# A minibinder on the helices and strands of ribosome-binding factor A

The binder covers a surface of ribosome-binding factor A, from Bacillota, where a short strand and its neighbouring loops meet two helices. One helix, early in the chain, presents charged side chains. The other, near the end of the chain, mixes hydrophobic residues with charged ones.

Target sequence: MANFDRIDRISAEVTRELDRIIRDELNDPRIRGTWSIVRAEVTRDLRYCKVRISILEEEHRKGMMAALKSAAGFIRRELGKRVELRYVPEVLFELDTNIEYAAKIDRILKETEGGHDA

The starting design is a helical minibinder of 72 residues: QEIDEEEFDKYLKKFAKYAYKLRKKMKKKGISYKKFRKIAYKFFYRTYKELGPKSDVLRTIMTLLMIKIFRQ

Predicted structure:
Amino acid sequence: MANFDRIDRISAEVTRELDRIIRDELNDPRIRGTWSIVRAEVTRDLRYCKVRISILEEEHRKGMMAALKSAAGFIRRELGKRVELRYVPEVLFELDTNIEYAAKIDRILKETEGGHDA
Amino acid sequence: QEIDEEEFDKYLKKFAKYAYKLRKKMKKKGISYKKFRKIAYKFFYRTYKELGPKSDVLRTIMTLLMIKIFRQ
Repeated sequence: MANFDRIDRISAEVTRELDRIIRDELNDPRIRGTWSIVRAEVTRDLRYCKVRISILEEEHRKGMMAALKSAAGFIRRELGKRVELRYVPEVLFELDTNIEYAAKIDRILKETEGGHDA
Repeated sequence: QEIDEEEFDKYLKKFAKYAYKLRKKMKKKGISYKKFRKIAYKFFYRTYKELGPKSDVLRTIMTLLMIKIFRQ
């Protein structure tokens, strides 16, 4: 039972650390706007980490994905410093195409006390 | 096993209310976006730990909500 959770726990930790690395350690101006890592899934053999990214602003998607791809080696190196893995996986980025996030966010903001300008 | 849509929306609304209160407090104290994000990460981590992998979508939308609320 607990052994089936190990790769999920690793993937969750990697997801958190990749988010921090990309937000805090990259200088590329194409990394901007309203984005989040949906999931970083580490394969059971630890060779690959498949990272799905959600980017709300359509105009930022192509540039950000290019920036992440060009920085993949640096990101992998930083990941290895932060997560205790026997082998540091190669990081592969893909765009999450779920468009419902924007609509849900707008609805929640509307339904929560006033969606303030402030 | 799976969170139904109404329960999912309740989590999001609860977080949005929390984020608005936190942003208002940070505005008064001059706390940076980085510090706001750090506090929000602690909230995300607790939620993920309790819900496991099926909280990925919840965490994603919460992160996006946080950014939009702070930048309002």

All structures and binding effects described here are inferred by computation, and none has been measured. Each trial mutates the baseline, meaning the best binder so far, and is compared with it.

## Binder helix 3 and its neighbours

What happens when the binder takes Arg59→Asp and Ile69→Val? Arg59 hydrogen-bonds to the backbone of target Ile37 and Val38, while Ile69, further along helix 3, rests against target Leu109.

The result is a large predicted loss, and the variant cannot be placed reliably on the target. Aspartate is short and cannot donate arginine's hydrogen bonds, which is a plausible cause, although the smaller valine may contribute.

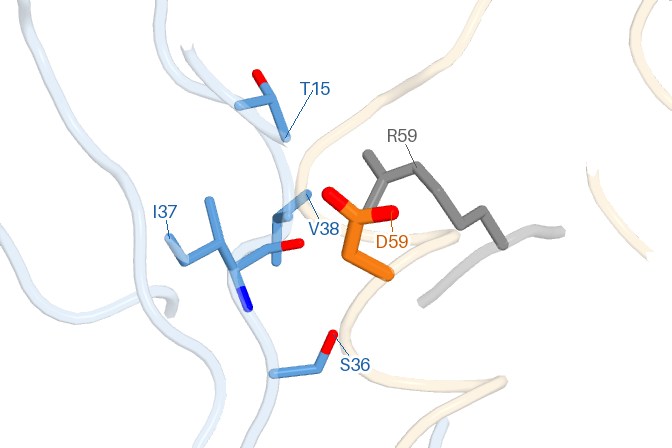
Arg59→Asp is shown with the variant laid onto the earlier pose, the old side chain gray, the new one orange, and target Thr15, Ser36, Ile37 and Val38 blue. The close-ups each come from a single predicted structure, whose polar contacts are dashed; some don't hold up in repeat predictions, and the text doesn't count them.

How does the design respond to Leu12→Met with Ile61→Tyr? Leu12, in binder helix 1, touches target Lys104 and Ile108, and Ile61, in helix 3, touches target Tyr101 and Lys104.

This pair brings a predicted gain and becomes the baseline. Met12 keeps only target Ile108, whereas Tyr61 retains the earlier partners and adds target Ile105. Elsewhere, binder Lys68 gains a salt bridge to target Asp106, while some other polar contacts disappear. The ring may fill the space against the target helix better, but this trial cannot separate the mutations.

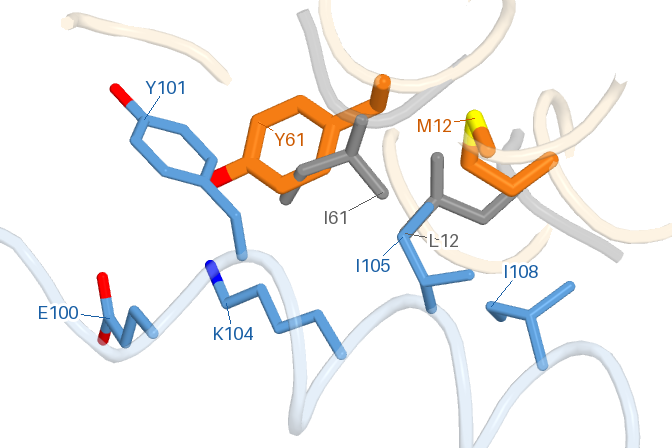
Ile61→Tyr and Leu12→Met appear with target Tyr101, Lys104, Ile105 and Ile108.

What does Thr63→Trp do, at a helix 3 position that lies against Ser36 of the target strand?

It gives a predicted loss. Trp63 leans on target Arg23 instead of Ser36, and binder Thr60 loses its hydrogen bond to the backbone of target Val38. The bulky ring probably disturbs the close fit along the strand.

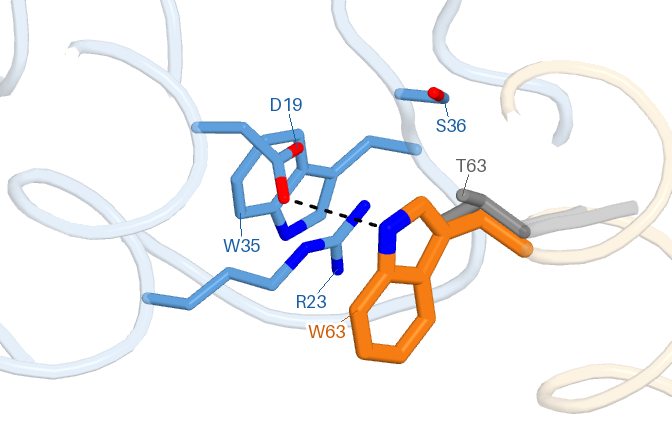
Thr63→Trp is drawn beside target Asp19, Arg23, Trp35 and Ser36.

What follows from Glu5→Trp together with Leu64→Ile? Glu5, in binder helix 1, only grazes target Arg107. Leu64, in helix 3, nestles among target Thr34, Trp35, Ser36, Leu56, Tyr101 and Ile105.

A large predicted loss follows, with no dependable binding arrangement. Isoleucine branches closer to the backbone than leucine and may fit this pocket poorly, though the new tryptophan could also be responsible.

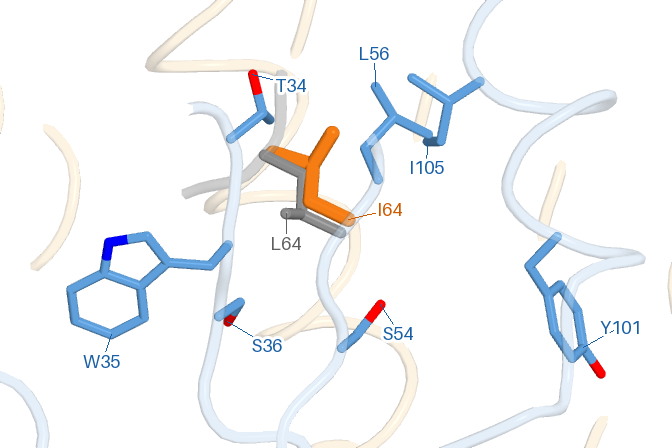
Leu64→Ile sits among target Thr34, Trp35, Ser36, Leu56, Tyr101 and Ile105.

## Along the target's helices

How does Tyr61→Ala fare, given that the binder's tyrosine meets target Tyr101, Lys104 and Ile105?

The mutation produces a predicted loss. Ala61 reaches only target Tyr101, and polar contacts regained elsewhere do not make up the difference. This supports the idea that position 61 needs enough bulk to span the target helix.

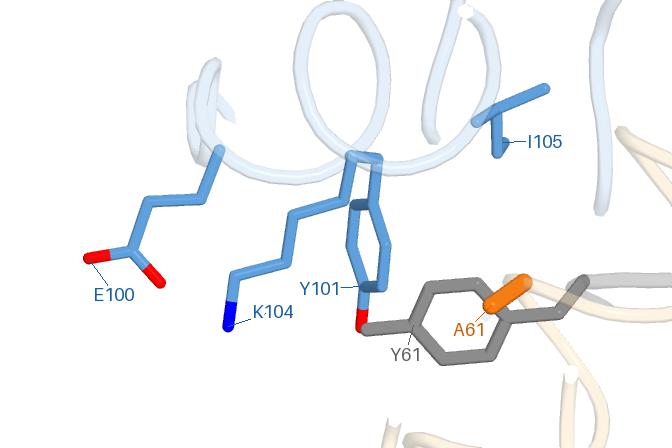
Tyr61→Ala is shown against target Glu100, Tyr101, Lys104 and Ile105.

What is the effect of Met12→Glu and Lys24→Glu, both in binder helix 1? Met12 contacts target Ile108, and Lys24 has no lasting partner on the target.

Together they cause a predicted loss. Glu12 still touches target Ile108, Glu24 stays unengaged, and binder Thr60 loses hold of target Val38. Placing a charge against a hydrophobic side chain is probably costly, but an effect of the charge reversal at position 24 cannot be excluded.

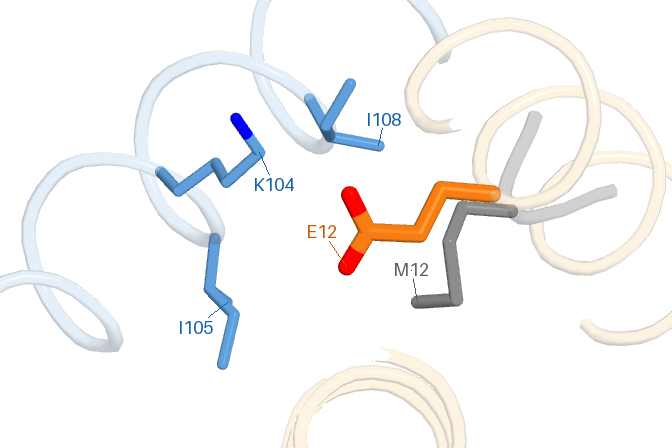
Met12→Glu appears near target Lys104, Ile105 and Ile108.

What comes of pairing Lys34→Arg with Thr63→Asn? Lys34, in binder helix 2, just brushes target Asp24, while Thr63 lies on target Ser36.

The outcome is a predicted gain, and both mutations enter the baseline. Arg34 forms a salt bridge with target Asp24. Asn63 keeps the contact with target Ser36, adds a hydrogen bond to it and reaches target Arg23. A compact, neutral amide seems suited to this polar spot, although either mutation could supply the benefit.

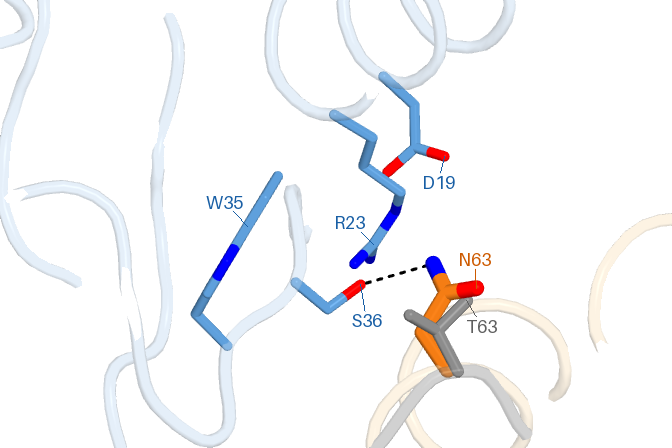
Thr63→Asn is drawn with target Asp19, Arg23, Trp35 and Ser36.

What happens with Asp9→Ala? This aspartate in binder helix 1 makes a salt bridge with target Arg107, but also sits near the like charge of target Glu111.

The predicted loss is large. Ala9 has no steady contact, and across the interface binder Arg37 parts from target Arg23 and Asp24. The salt bridge apparently outweighs the nearby repulsion and may help position the whole binder.

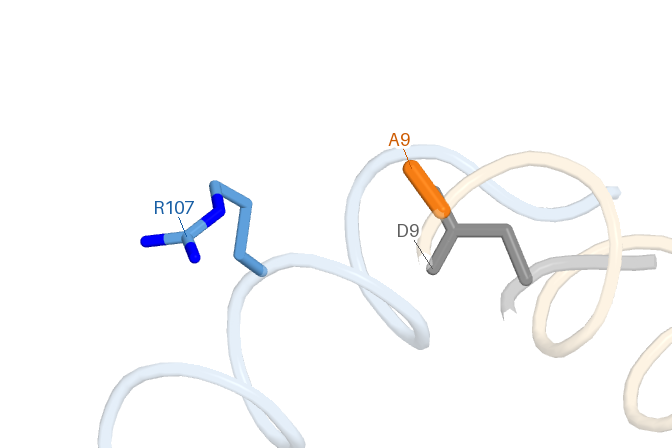
Asp9→Ala is shown opposite target Arg107.

## The strand and its surroundings

How do Arg59→Thr and Leu65→Met in helix 3 affect the binder? Arg59 bonds to the backbone of target Ile37 and Val38, and Leu65 lies against target Ile105, Ile108 and Leu109.

They lead to a predicted loss. Met65 preserves the leucine's partners, but Thr59 makes no lasting contact. The missing backbone hydrogen bonds are therefore the likelier cause, though neither mutation is tested alone.

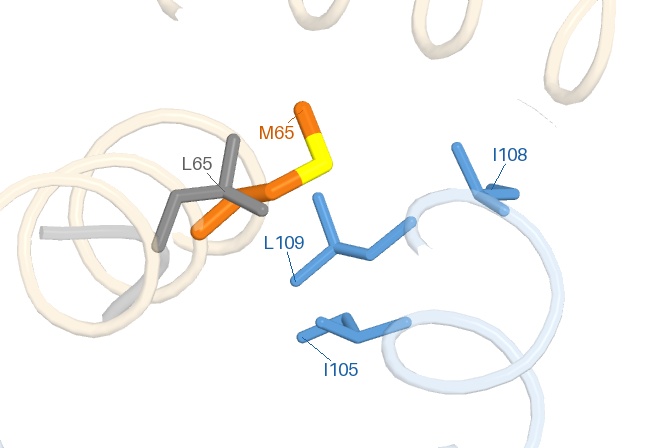
Leu65→Met appears against target Ile105, Ile108 and Leu109.

What results from Arg37→Ala with Tyr61→Trp? Arg37, in binder helix 2, lies along target Arg23 and forms a salt bridge with target Asp24. Tyr61 covers target Tyr101, Lys104 and Ile105.

This trial shows a large predicted loss. Ala37 is out of steady contact, while Trp61 keeps target Tyr101 and Ile105 but trades Lys104 for Ile99 and Glu100. The lost salt bridge, an oversized ring, or both could explain it.

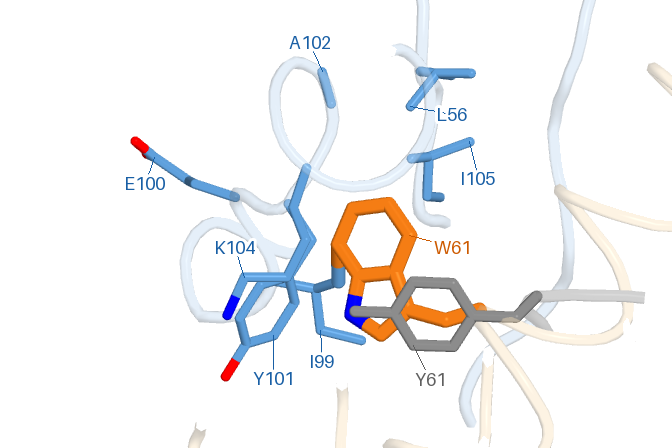
Tyr61→Trp is drawn among target Ile99, Glu100, Tyr101, Lys104 and Ile105.

What if Tyr20→Thr accompanies Leu64→Ile? Tyr20, in binder helix 1, touches target Leu109, Thr112 and Glu113, and Leu64 fills the pocket between the target's strand and its Tyr101 and Ile105.

The combination brings a large predicted loss and leaves the binder's placement uncertain. Both variants containing Ile64 behave this way, which casts suspicion on it, but removing the aromatic ring at position 20 may also matter.

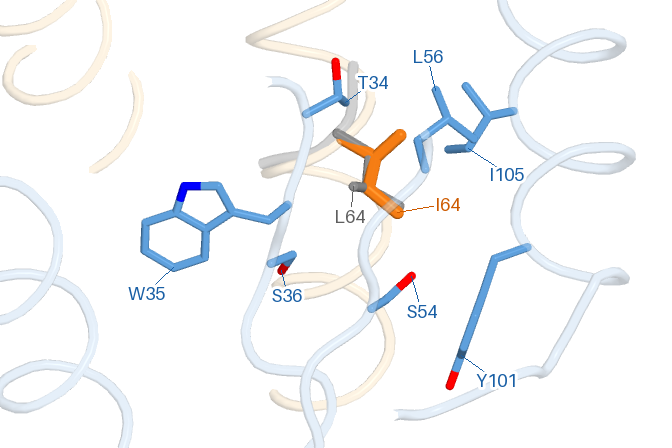
Leu64→Ile is shown with target Thr34, Trp35, Ser36, Leu56, Tyr101 and Ile105.

How does the binder fare with Arg59→Pro and Asn63→Asp? Both original residues hydrogen-bond to the target strand, Arg59 at the backbone of Ile37 and Val38, and Asn63 at Ser36.

A large predicted loss results. Pro59 has no stable partner, Asp63 scarcely reaches target Ser36, and binder Arg37 loses its salt bridge to target Asp24. Proline cannot replace arginine's hydrogen bonds and may distort helix 3, while aspartate lacks the amide's hydrogen-bond donor. Their separate effects are unknown.

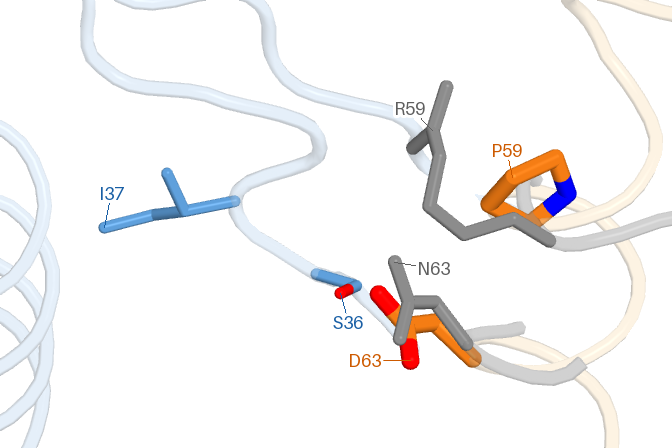
Asn63→Asp and Arg59→Pro appear by target Ser36 and Ile37, with the old binder laid onto the new pose.

What do Leu64→Thr and Ile67→Val do in helix 3? Binder Leu64 occupies the pocket that includes target Trp35, Leu56 and Ile105, and Ile67 touches Thr34 in the adjoining target loop.

They cause a large predicted loss, and no trustworthy complex emerges. Threonine is smaller and more polar than leucine and branches near the backbone, so it probably fills the pocket badly. Shortening residue 67 could add to the damage.

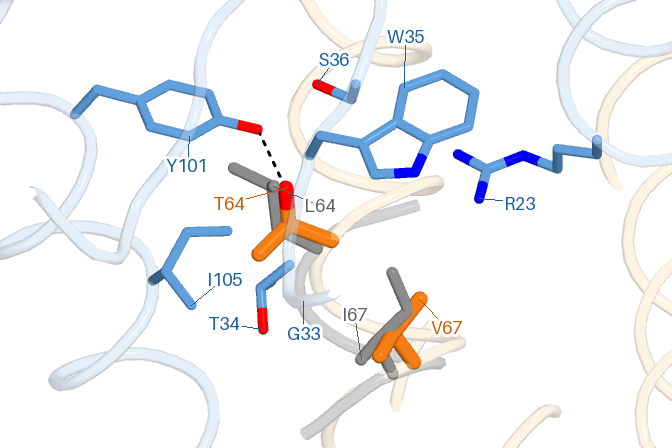
Leu64→Thr and Ile67→Val are drawn with target Gly33, Thr34, Trp35, Ser36, Tyr101 and Ile105.

## The rim and the centre

What is the effect of Lys17→Arg, where binder helix 1 meets target Thr112?

It yields a predicted gain and joins the baseline. Arg17 touches the same threonine, while binder Asp56 loses a salt bridge to target Arg39 and binder Arg71 loses a hydrogen bond to target Thr34. These contacts do not explain the improvement.

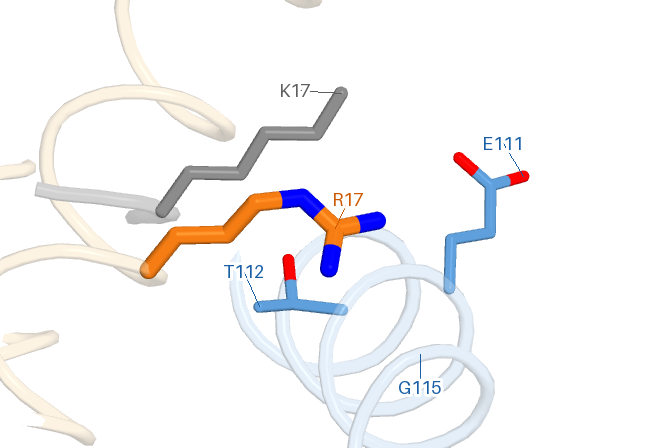
Lys17→Arg is shown near target Glu111, Thr112 and Gly115.

How does Asn63→Glu turn out? The binder's asparagine touches target Arg23 and hydrogen-bonds to target Ser36.

Here the predicted loss is large. Glu63 still bonds to target Ser36, but brings its negative charge close to target Asp19. Binder Tyr41 loses its hydrogen bond to that aspartate, and binder Arg37 switches to it from target Asp24. Repulsion probably unsettles this polar network.

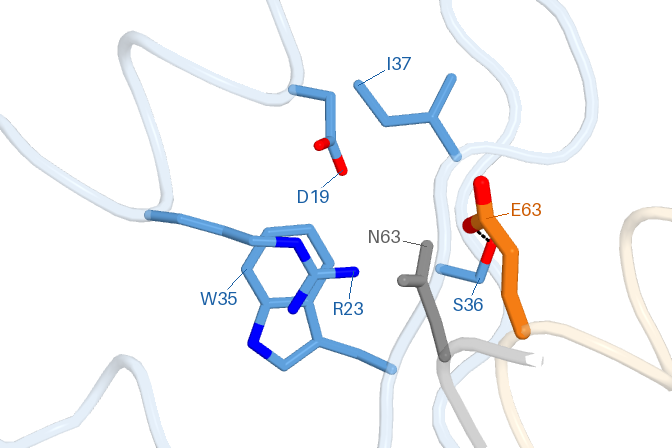
Asn63→Glu appears with target Asp19, Arg23, Trp35, Ser36 and Ile37.

What happens when Lys13→Leu is combined with Leu64→Met? Lys13, in binder helix 1, touches target Ile108 and forms a salt bridge with target Glu111. Leu64 sits in the central pocket, between target Trp35, Ile105 and their neighbours.

Predicted binding is essentially unchanged, so the baseline stays. Leu13 keeps both partners without the salt bridge, and Met64 retains the pocket contacts while adding target Ser54. Flexible, unbranched methionine seems to fit, although opposing effects of the two mutations could be cancelling.

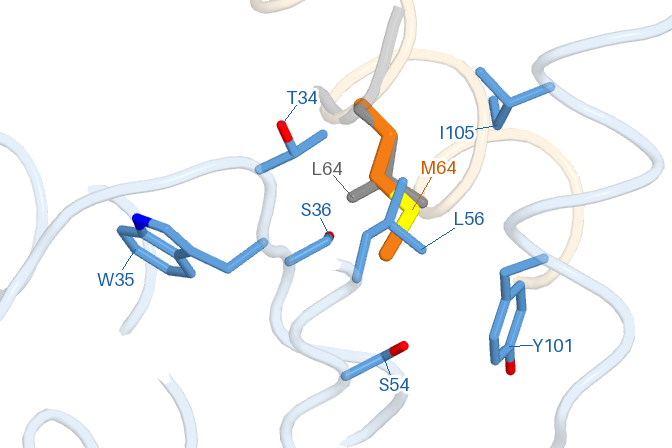
Leu64→Met is drawn among target Trp35, Ser36, Ser54, Leu56, Tyr101 and Ile105.

## The whole interface

The best design carries Leu12→Met, Lys17→Arg, Lys34→Arg, Ile61→Tyr and Thr63→Asn. It shows a large predicted gain over the start, and its interface is modelled with confidence.

Its sequence is: QEIDEEEFDKYMKKFARYAYKLRKKMKKKGISYRKFRKIAYKFFYRTYKELGPKSDVLRTYMNLLMIKIFRQ

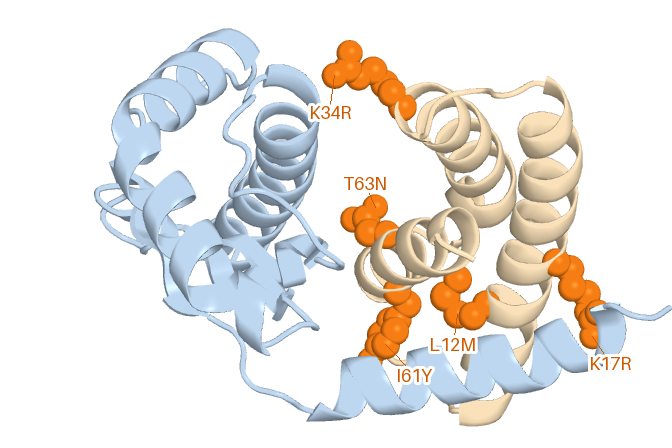
The final complex shows the target in pale blue and the binder in pale orange, with side chains that differ from the start as orange spheres.

The predictions favor a hydrophobic centre on binder helix 3. Leucine, or perhaps methionine, suits position 64, while every variant with isoleucine or threonine there fares badly, always alongside another mutation. Tyrosine at 61 spans the target helix better than alanine, and binder Leu65, Met12 and Tyr20 extend the coverage toward target Ile108 and Leu109.

Around this centre, the predictions favor specific polar partners: binder Arg59 for the target strand's backbone, neutral Asn63 for target Ser36, Asp9 for target Arg107, and Arg37 for target Asp24. Arginine is also preferred at binder position 17, for unclear reasons. The case for binder Arg34 is weaker, since it is never tested alone and its salt bridge is not a steady feature of the final model.

The clearest things to avoid in the binder are tryptophan or a negative charge at 63, and alanine at 9 or 61. Paired mutations also argue against giving up arginine at 37 or 59 and against placing an acidic side chain at 12.